The target is a diguanylate cyclase from an unclassified Halomonas, possibly a single domain of it. Such enzymes make the bacterial messenger cyclic di-GMP. The site spans a strand near the C-terminus and the neighboring helices and loops.

Target sequence: MGEDLTLAISAYEISSLNMHLEHERKALAEANQRLEQLAHFDPLTQVWNRYRIEEAINAELVAAKRYAAAFALLLFDVDNFKQINDAHGHSVGDEVLVALARLVESSLRGCDHLGRWGGEEFIVLATHSEVGAAIGLAERLRSLVAELRIEGLDQTITVSIGVAVWQPGDSCKTLISRADNAMYRAKHGGRNRVEVVLEPATAL

Starting minibinder, 78 residues: SSSNKPTSLVFTNIESILTDDEFLKYYSKEQLEGFIKFYKEKVKEFKEEGDDELAEIAEIKLKKMEEEYEKRFLNGNQ

A model of the two together, with the target as the first chain:
């Protein structure tokens, strides 16, 4: 009789403890998820942050060298973004960035990734992409962005895109530098355009 | 012209996209040599590892780059 009651009380106490442990595990999992969100995602656009996209680029460099698989970077910038902010306020500028990110993400394959590289700069990691495919993607994105309409904004939004395709011997730094050089040329060549740099602007 | 300093290519009105083979002519001699060396090594590695499908893909790429190199830098430059 006393042993049966003691076992019943102990079973109840164990069950109650297990319920509390499950609540604590859920809270810890939620906290960990929030930490991973902060570590990997841009808080405004919810695309990958710079750290996460660089990590993916480095992983793709290893895979490209191992399997001889081409990939490309598309680095792009919102044309005249400062003017948009100055004329319409930062809240509208943020809406432009969010709308742009949503449009670009919806246009990518599941194996492609979008990251926020800077304030109004974005980068696409296009896996399994050689030069023709990368240029085709870049031009499609440029054209779609030029058709983007944001409620309350009469201004056409455009991007300038620099494309770089992996070459043997590339590091993350050289590949990004080539994409950045191409984007710089697109911006200063008239904006709303795609440029490709196949060879670094070095040996002058 | 035999300029070895391509800087960038501008692609506006890109709806008629060039094939990857058509882009080979824009690579410098040194870049083609780098590609050829890389793919030669990969063909050998893939064959040694028994990765016949990867080896075949690499061989196709290597042949195209060798053909472009020969066309521009070995044949017809005499």
């Amino acid at each position: 009789m006393g042993e049966d009651l003691t076992l019943a009380i102990s079973a109840y106490e164990i069950s109650s403890l297990n319920m509390h442990l499950e609540h604590e595990r859920k809270a810890l999992a939620e906290a960990n998820q929030r930490l991973e969100q902060l570590a990997h995602f841009d808080p405004l656009t919810q695309v990958w942050n710079r750290y996460r996209i660089e990590e993916a680029i480095n992983a793709e460099l290893v895979a490209a060298k191992r399997y001889a698989a081409a990939f490309a970077l598309l680095l792009f910038d919102v044309d005249n973004f400062k003017q948009i902010n100055d004329a319409h306020g930062h809240s509208v500028g943020d809406e432009v960035l969010v709308a742009l990110a949503r449009l670009v993400e919806s246009s990518l394959r599941g194996c492609d990734h979008l990251g926020r590289w800077g304030g109004e700069e974005f980068i696409v990691l296009a896996t399994h992409s050689e030069v023709g495919a990368a240029i085709g993607l870049a031009e499609r994105l440029r054209s779609l962005v030029a058709e983007l309409r944001i409620e309350g904004l009469d201004q056409t939004i455009t991007v300038s895109i620099g494309v770089a395709v992996w070459q043997p011997g590339d590091s993350c730094k050289t590949l990004i530098s080539r994409a950045d050089n191409a984007m710089y040329r697109a911006k200063h060549g008239g904006r709303n355009r795609v440029e490709v740099v196949l060879e670094p602007a070095t040996a002058l | 012209s035999s300029s070895n300093k391509p800087t960038s290519l501008v692609f506006t009105n890109i709806e008629s996209i060039l094939t990857d083979d058509e882009f080979l002519k824009y690579y410098s001699k040194e870049q083609l040599e780098g590609f050829i060396k890389f793919y030669k090594e990969k063909v050998k590695e893939f064959k040694e590892e028994g990765d016949d499908e990867l080896a075949e893909i690499a061989e196709i790429k290597l042949k195209k780059m060798e053909e472009e190199y020969e066309k521009r830098f070995l044949n017809g430059n005499q």

Initially, the binder's strand pairs with target V194 and V196, its first helix lies against target V131 and G132, and its second helix runs past target P168 and A68. All structures and effects on binding here are computed predictions, not measurements. Each mutant is made from the running best and compared with it, and substituted positions always belong to the binder.

## Mutant 1: positions 5 and 38

Changing K to I at position 5 and F to V at position 38 gives a far poorer predicted binder. Binder K5 has no lasting contact, whereas F38 rests against target K65, A68, W166 and P168. The mutant cannot be placed reliably on the target. Valine is probably too short to fill that patch, although the substitutions are not tested separately. Neither is kept.

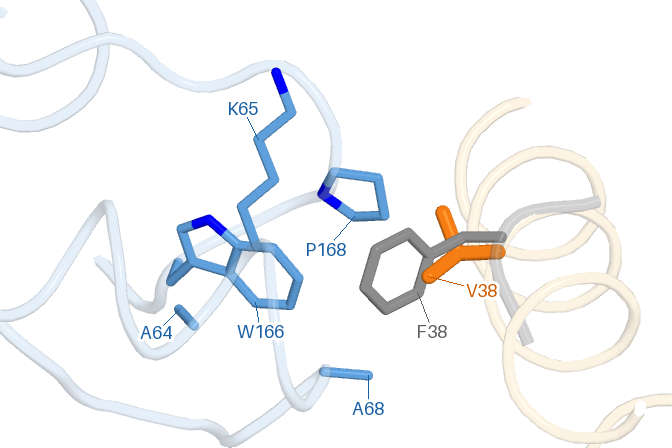
F to V at position 38, with the old side chain gray, the new one orange, and target A64, K65, A68, W166 and P168 blue. Throughout, dashed lines are the polar contacts of just the one model drawn; the text counts only contacts that most of the models share.

## Mutant 2: position 31

With Q to M at position 31, predicted binding is improved. Glutamine hydrogen-bonds to target Q167 and the L198 backbone, and touches E199. Methionine gives up those bonds and nestles against target Q167, L198, E199 and P200, suggesting that this spot favors a flexible nonpolar side chain. Binder T7 also gains backbone pairing with target L198. This mutant becomes the running best.

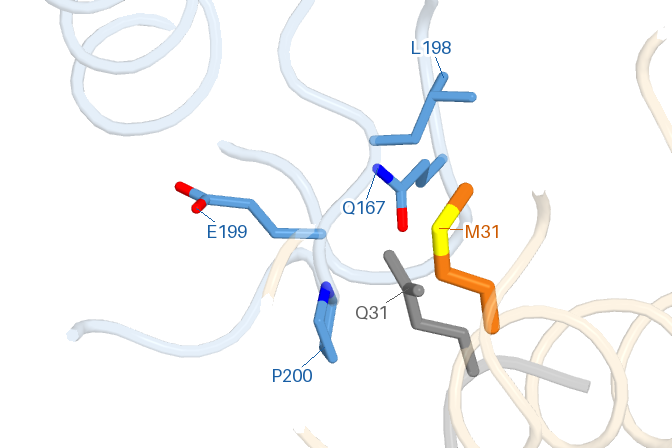
Q to M at position 31, beside target Q167, L198, E199 and P200.

## Mutant 3: positions 8 and 42

S to D at position 8 with K to Y at position 42 is predicted to be severely damaging. Binder S8 touches target R185 and hydrogen-bonds to E195, while binder K42 bonds to the backbone of target K65 and R66. Afterwards, no dependable binding arrangement emerges. Aspartate may repel E195, or tyrosine may fail to reproduce lysine's bonds. Both are discarded.

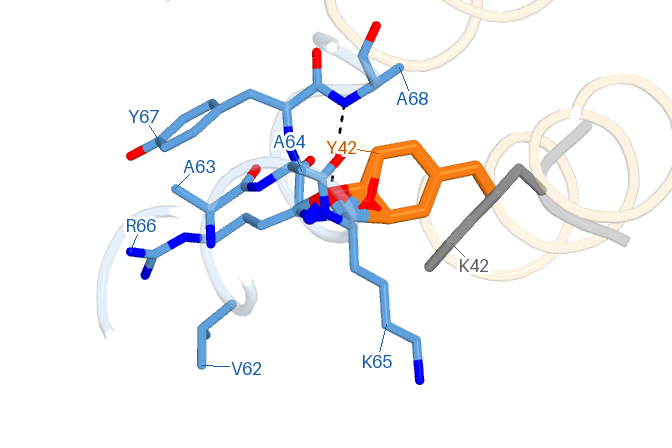
K to Y at position 42, with target V62 through A68.

## Mutant 4: position 18

On changing L to T at position 18, the modelled interaction gets much weaker. Binder L18 only grazes target G132, so direct contacts do not explain why the binder's placement becomes uncertain. Leucine may support the binder's own fold in a way that a smaller, polar residue cannot. Leucine stays.

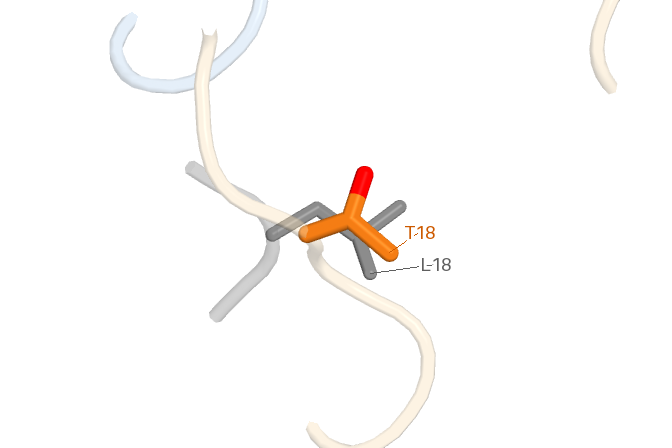
L to T at position 18, with no target residue near enough to draw.

## Mutant 5: positions 14 and 28

I to P at position 14 with S to P at position 28 is computed to be favorable. Position 14 exchanges packing and a backbone hydrogen bond with target E139 for glancing contacts, while binder I17 now leans on E139. Position 28 goes from brushing target P200 to resting on L198. Proline restricts the backbone and may steady these loops, but neither substitution can be credited alone. Both are carried forward.

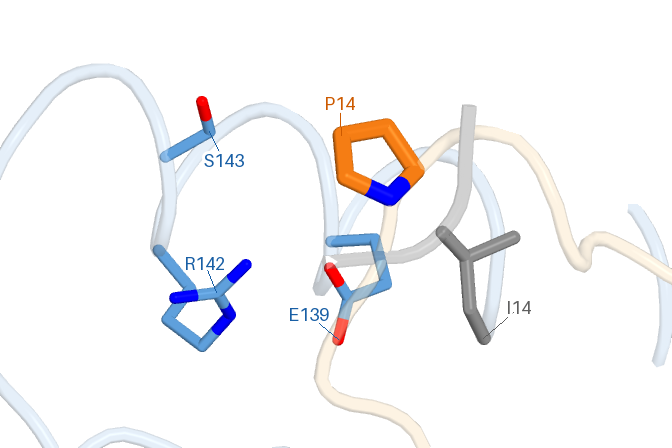
I to P at position 14, near target E139, R142 and S143.

## Mutant 6: positions 7 and 30

T to V at position 7 and E to N at position 30 yield a better predicted binder. Position 7 keeps its backbone pairing with target L198, and position 30 still touches target P200. Binder M31 regains contact with P200, lost in the previous mutant, though some strand packing disappears. The contacts offer no clear cause; valine's preference for strands or the removal of a charge might contribute. Both join the running best.

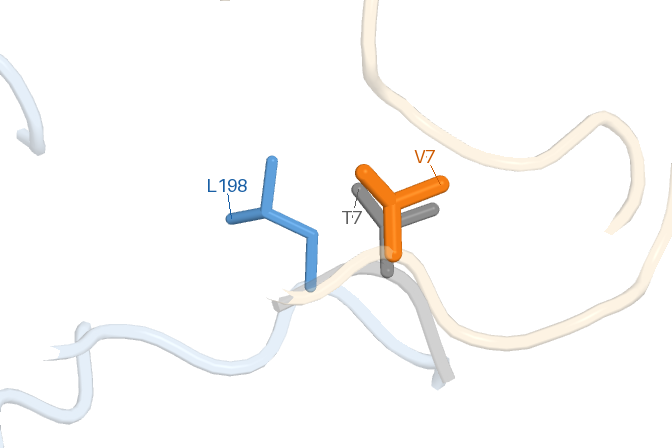
T to V at position 7, alongside target L198.

## Mutant 7: position 9

With L to A at position 9, predicted binding is greatly reduced. Leucine pairs through its backbone with target V196, whereas alanine only skims E195 and V196. The binder shifts, and its F11 loses pairing with target V194. Alanine has the same backbone groups, so the larger side chain probably helps hold the strand in place. The substitution is dropped.

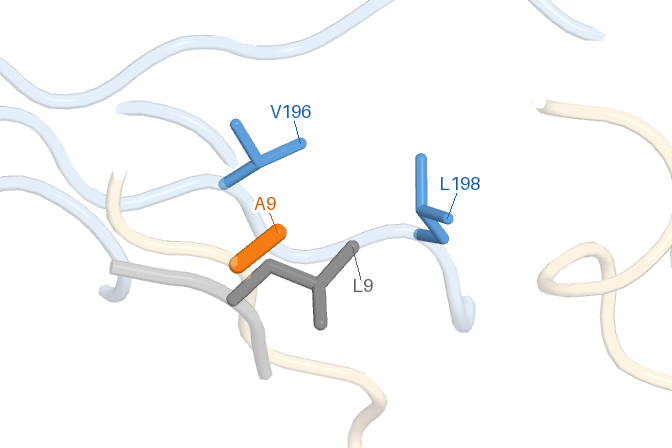
L to A at position 9, with target V196 and L198.

## Mutant 8: position 9

L to I at position 9 is predicted to be tolerated. Backbone pairing with target V196 survives, although binder F38 loses touch with target K65. Together with the alanine result, this suggests that hydrophobic bulk matters more here than exact shape. With no clear gain, the running best keeps leucine.

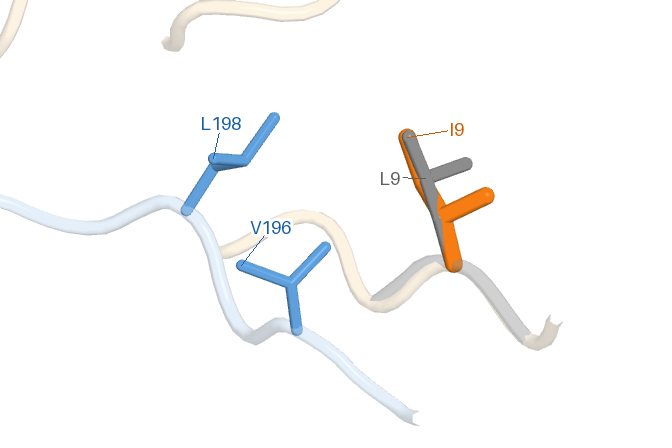
L to I at position 9, with target V196 and L198.

## Mutant 9: position 49

E to N at position 49 leaves predicted binding essentially unchanged. Binder E49 forms a salt bridge with target R66 in the starting design, but has no persistent contact in the running best, and asparagine makes none either. There is apparently little to lose here. The substitution is not adopted.

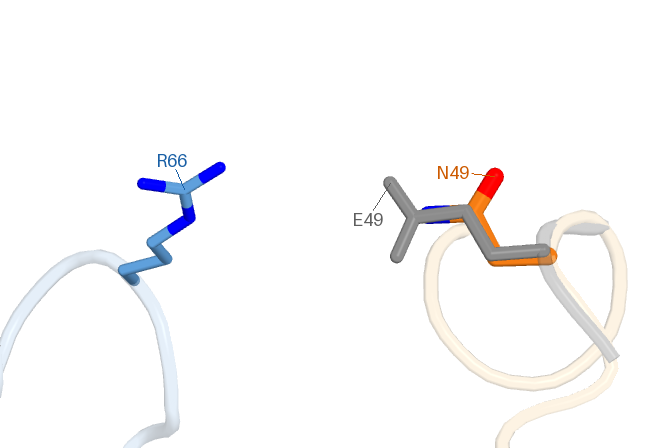
E to N at position 49, near target R66.

## Mutant 10: positions 13 and 46

N to Y at position 13 with F to M at position 46 is computed to be highly unfavorable. Position 13 makes only faint contact before and after. Binder F46 covers target Y67 and A68, but methionine reaches only Y67, and binder K42 loses its bond to the target R66 backbone. Either the missing ring or the bulky new tyrosine could be responsible. Neither substitution is retained.

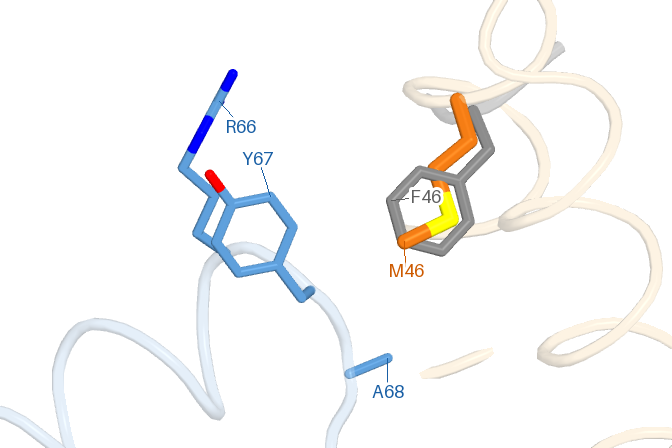
F to M at position 46, facing target R66, Y67 and A68.

## Mutant 11: positions 18 and 30

With L to I at position 18 and N to R at position 30, the modelled interaction gets weaker. Position 18 still grazes target G132 and position 30 still meets target P200, but binder M31 loses its packing against target E199 and P200. Arginine may disturb its neighbor, or isoleucine may fit the binder's fold less well. The running best stands.

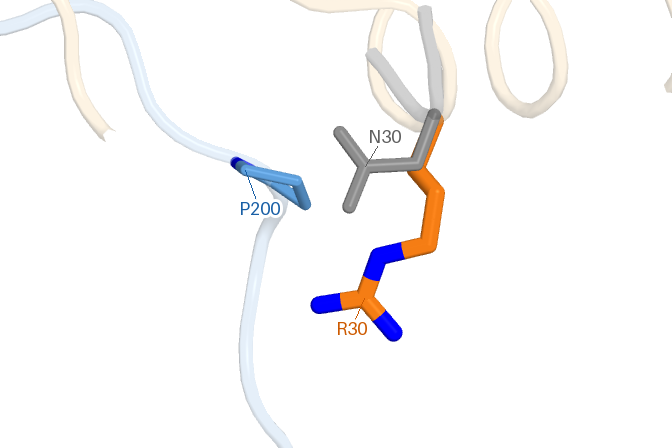
N to R at position 30, beside target P200.

## Mutant 12: positions 7 and 31

V to L at position 7 and M to N at position 31 make a much poorer predicted binder. Position 7 remains paired with target L198. Asparagine hydrogen-bonds to target Q167 and the backbone of E199 and A201, but retains methionine's packing only at P200. As with glutamine, polar bonds seem a poor exchange for nonpolar contact, though the new leucine may share the blame. Both are set aside.

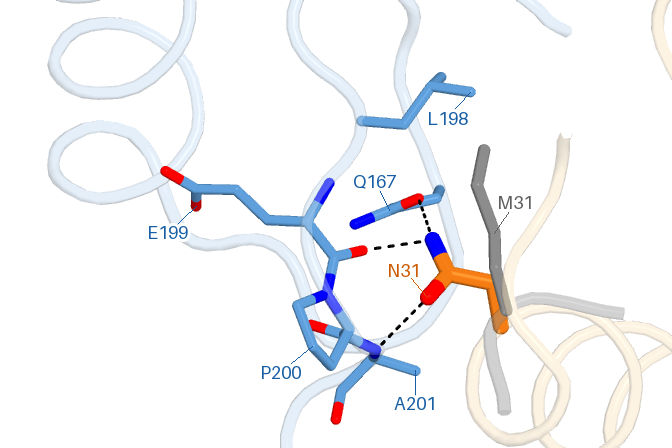
M to N at position 31, among target Q167, L198, E199, P200 and A201.

## Mutant 13: positions 23 and 27

After F to R at position 23 and Y to D at position 27, predicted binding is sharply reduced. Binder F23 lies on target V131, G132 and I135, and binder Y27 on target V131 and L198. The mutant has no well-defined bound position, plausibly because burying charges against this nonpolar surface is costly. Both aromatic residues stay.

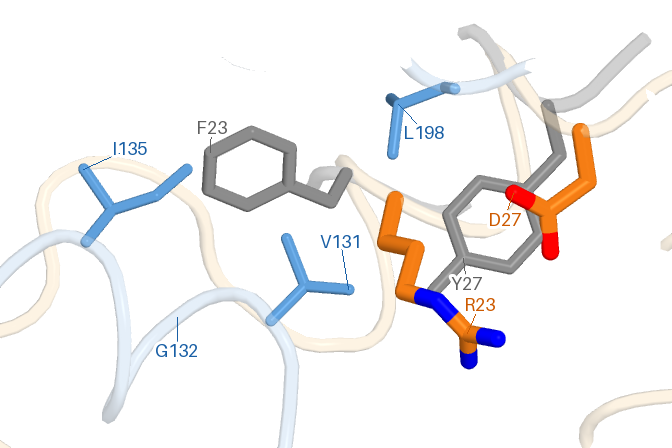
F to R at position 23 and Y to D at position 27, with target V131, G132, I135 and L198.

## Mutant 14: positions 11 and 46

F to S at position 11 with F to V at position 46 is predicted to be very damaging. Binder F11 sits against target I135 and E139 and pairs with V194, whereas serine only brushes R193 and V194. Valine at position 46 loses target Y67 and A68, although binder L54 now touches Y67. Lost aromatic packing at either position could explain the decline. The pair is rejected.

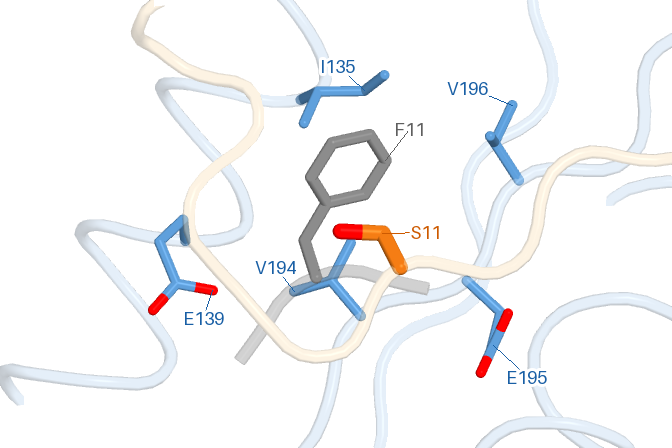
F to S at position 11, with target I135, E139, V194, E195 and V196.

## Mutant 15: positions 10 and 23

V to G at position 10 with F to I at position 23 is computed to be roughly neutral. Glycine largely gives up valine's contact with target R193 and E195. Isoleucine keeps target V131 and trades G132 and I135 for L198, while binder S8 and L9 gain packing. These gains may offset the losses. Neither substitution is carried forward.

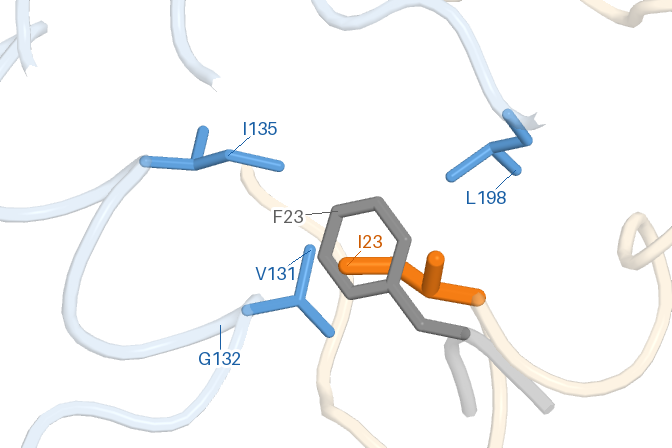
F to I at position 23, with target V131, G132, I135 and L198.

## What this target wants from a binder

The overall best is mutant 6, a far better predicted binder than the start, with a confidently modelled interface. It carries T to V at position 7, I to P at position 14, S to P at position 28, E to N at position 30 and Q to M at position 31.

Final sequence: SSSNKPVSLVFTNPESILTDDEFLKYYPKNMLEGFIKFYKEKVKEFKEEGDDELAEIAEIKLKKMEEEYEKRFLNGNQ

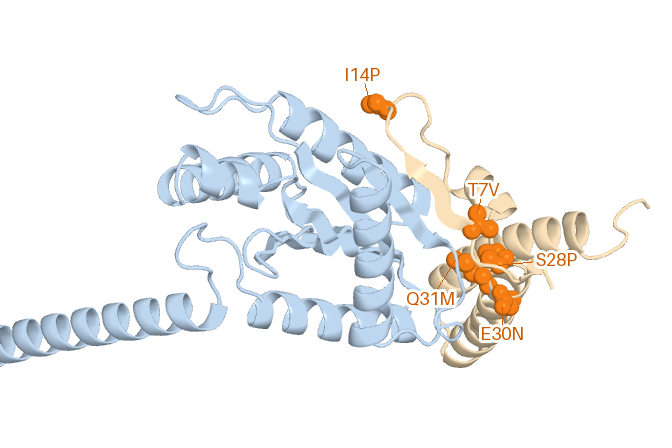
The final complex, with the target pale blue, the binder pale orange and side chains that differ from the start as orange spheres.

The predictions favor a binder strand whose positions 7, 9 and 11 pair with target L198, V196 and V194. Position 9 suits leucine or isoleucine, and position 31 prefers methionine against target Q167 and L198 through P200. Binder L18 is worth preserving despite its slight contact.

Evidence from paired substitutions is less certain. It supports valine at position 7, asparagine at 30, prolines at 14 and 28, and a lysine at 42 that reaches the target backbone. It also favors phenylalanine at 11, 38 and 46, against target I135, W166 and Y67 respectively, and hydrophobic or aromatic side chains at 23 and 27 over target V131.

The predictions argue against replacing the large nonpolar anchors with small residues, placing charges on the patch around target V131, and giving up packing at position 31 for hydrogen bonds.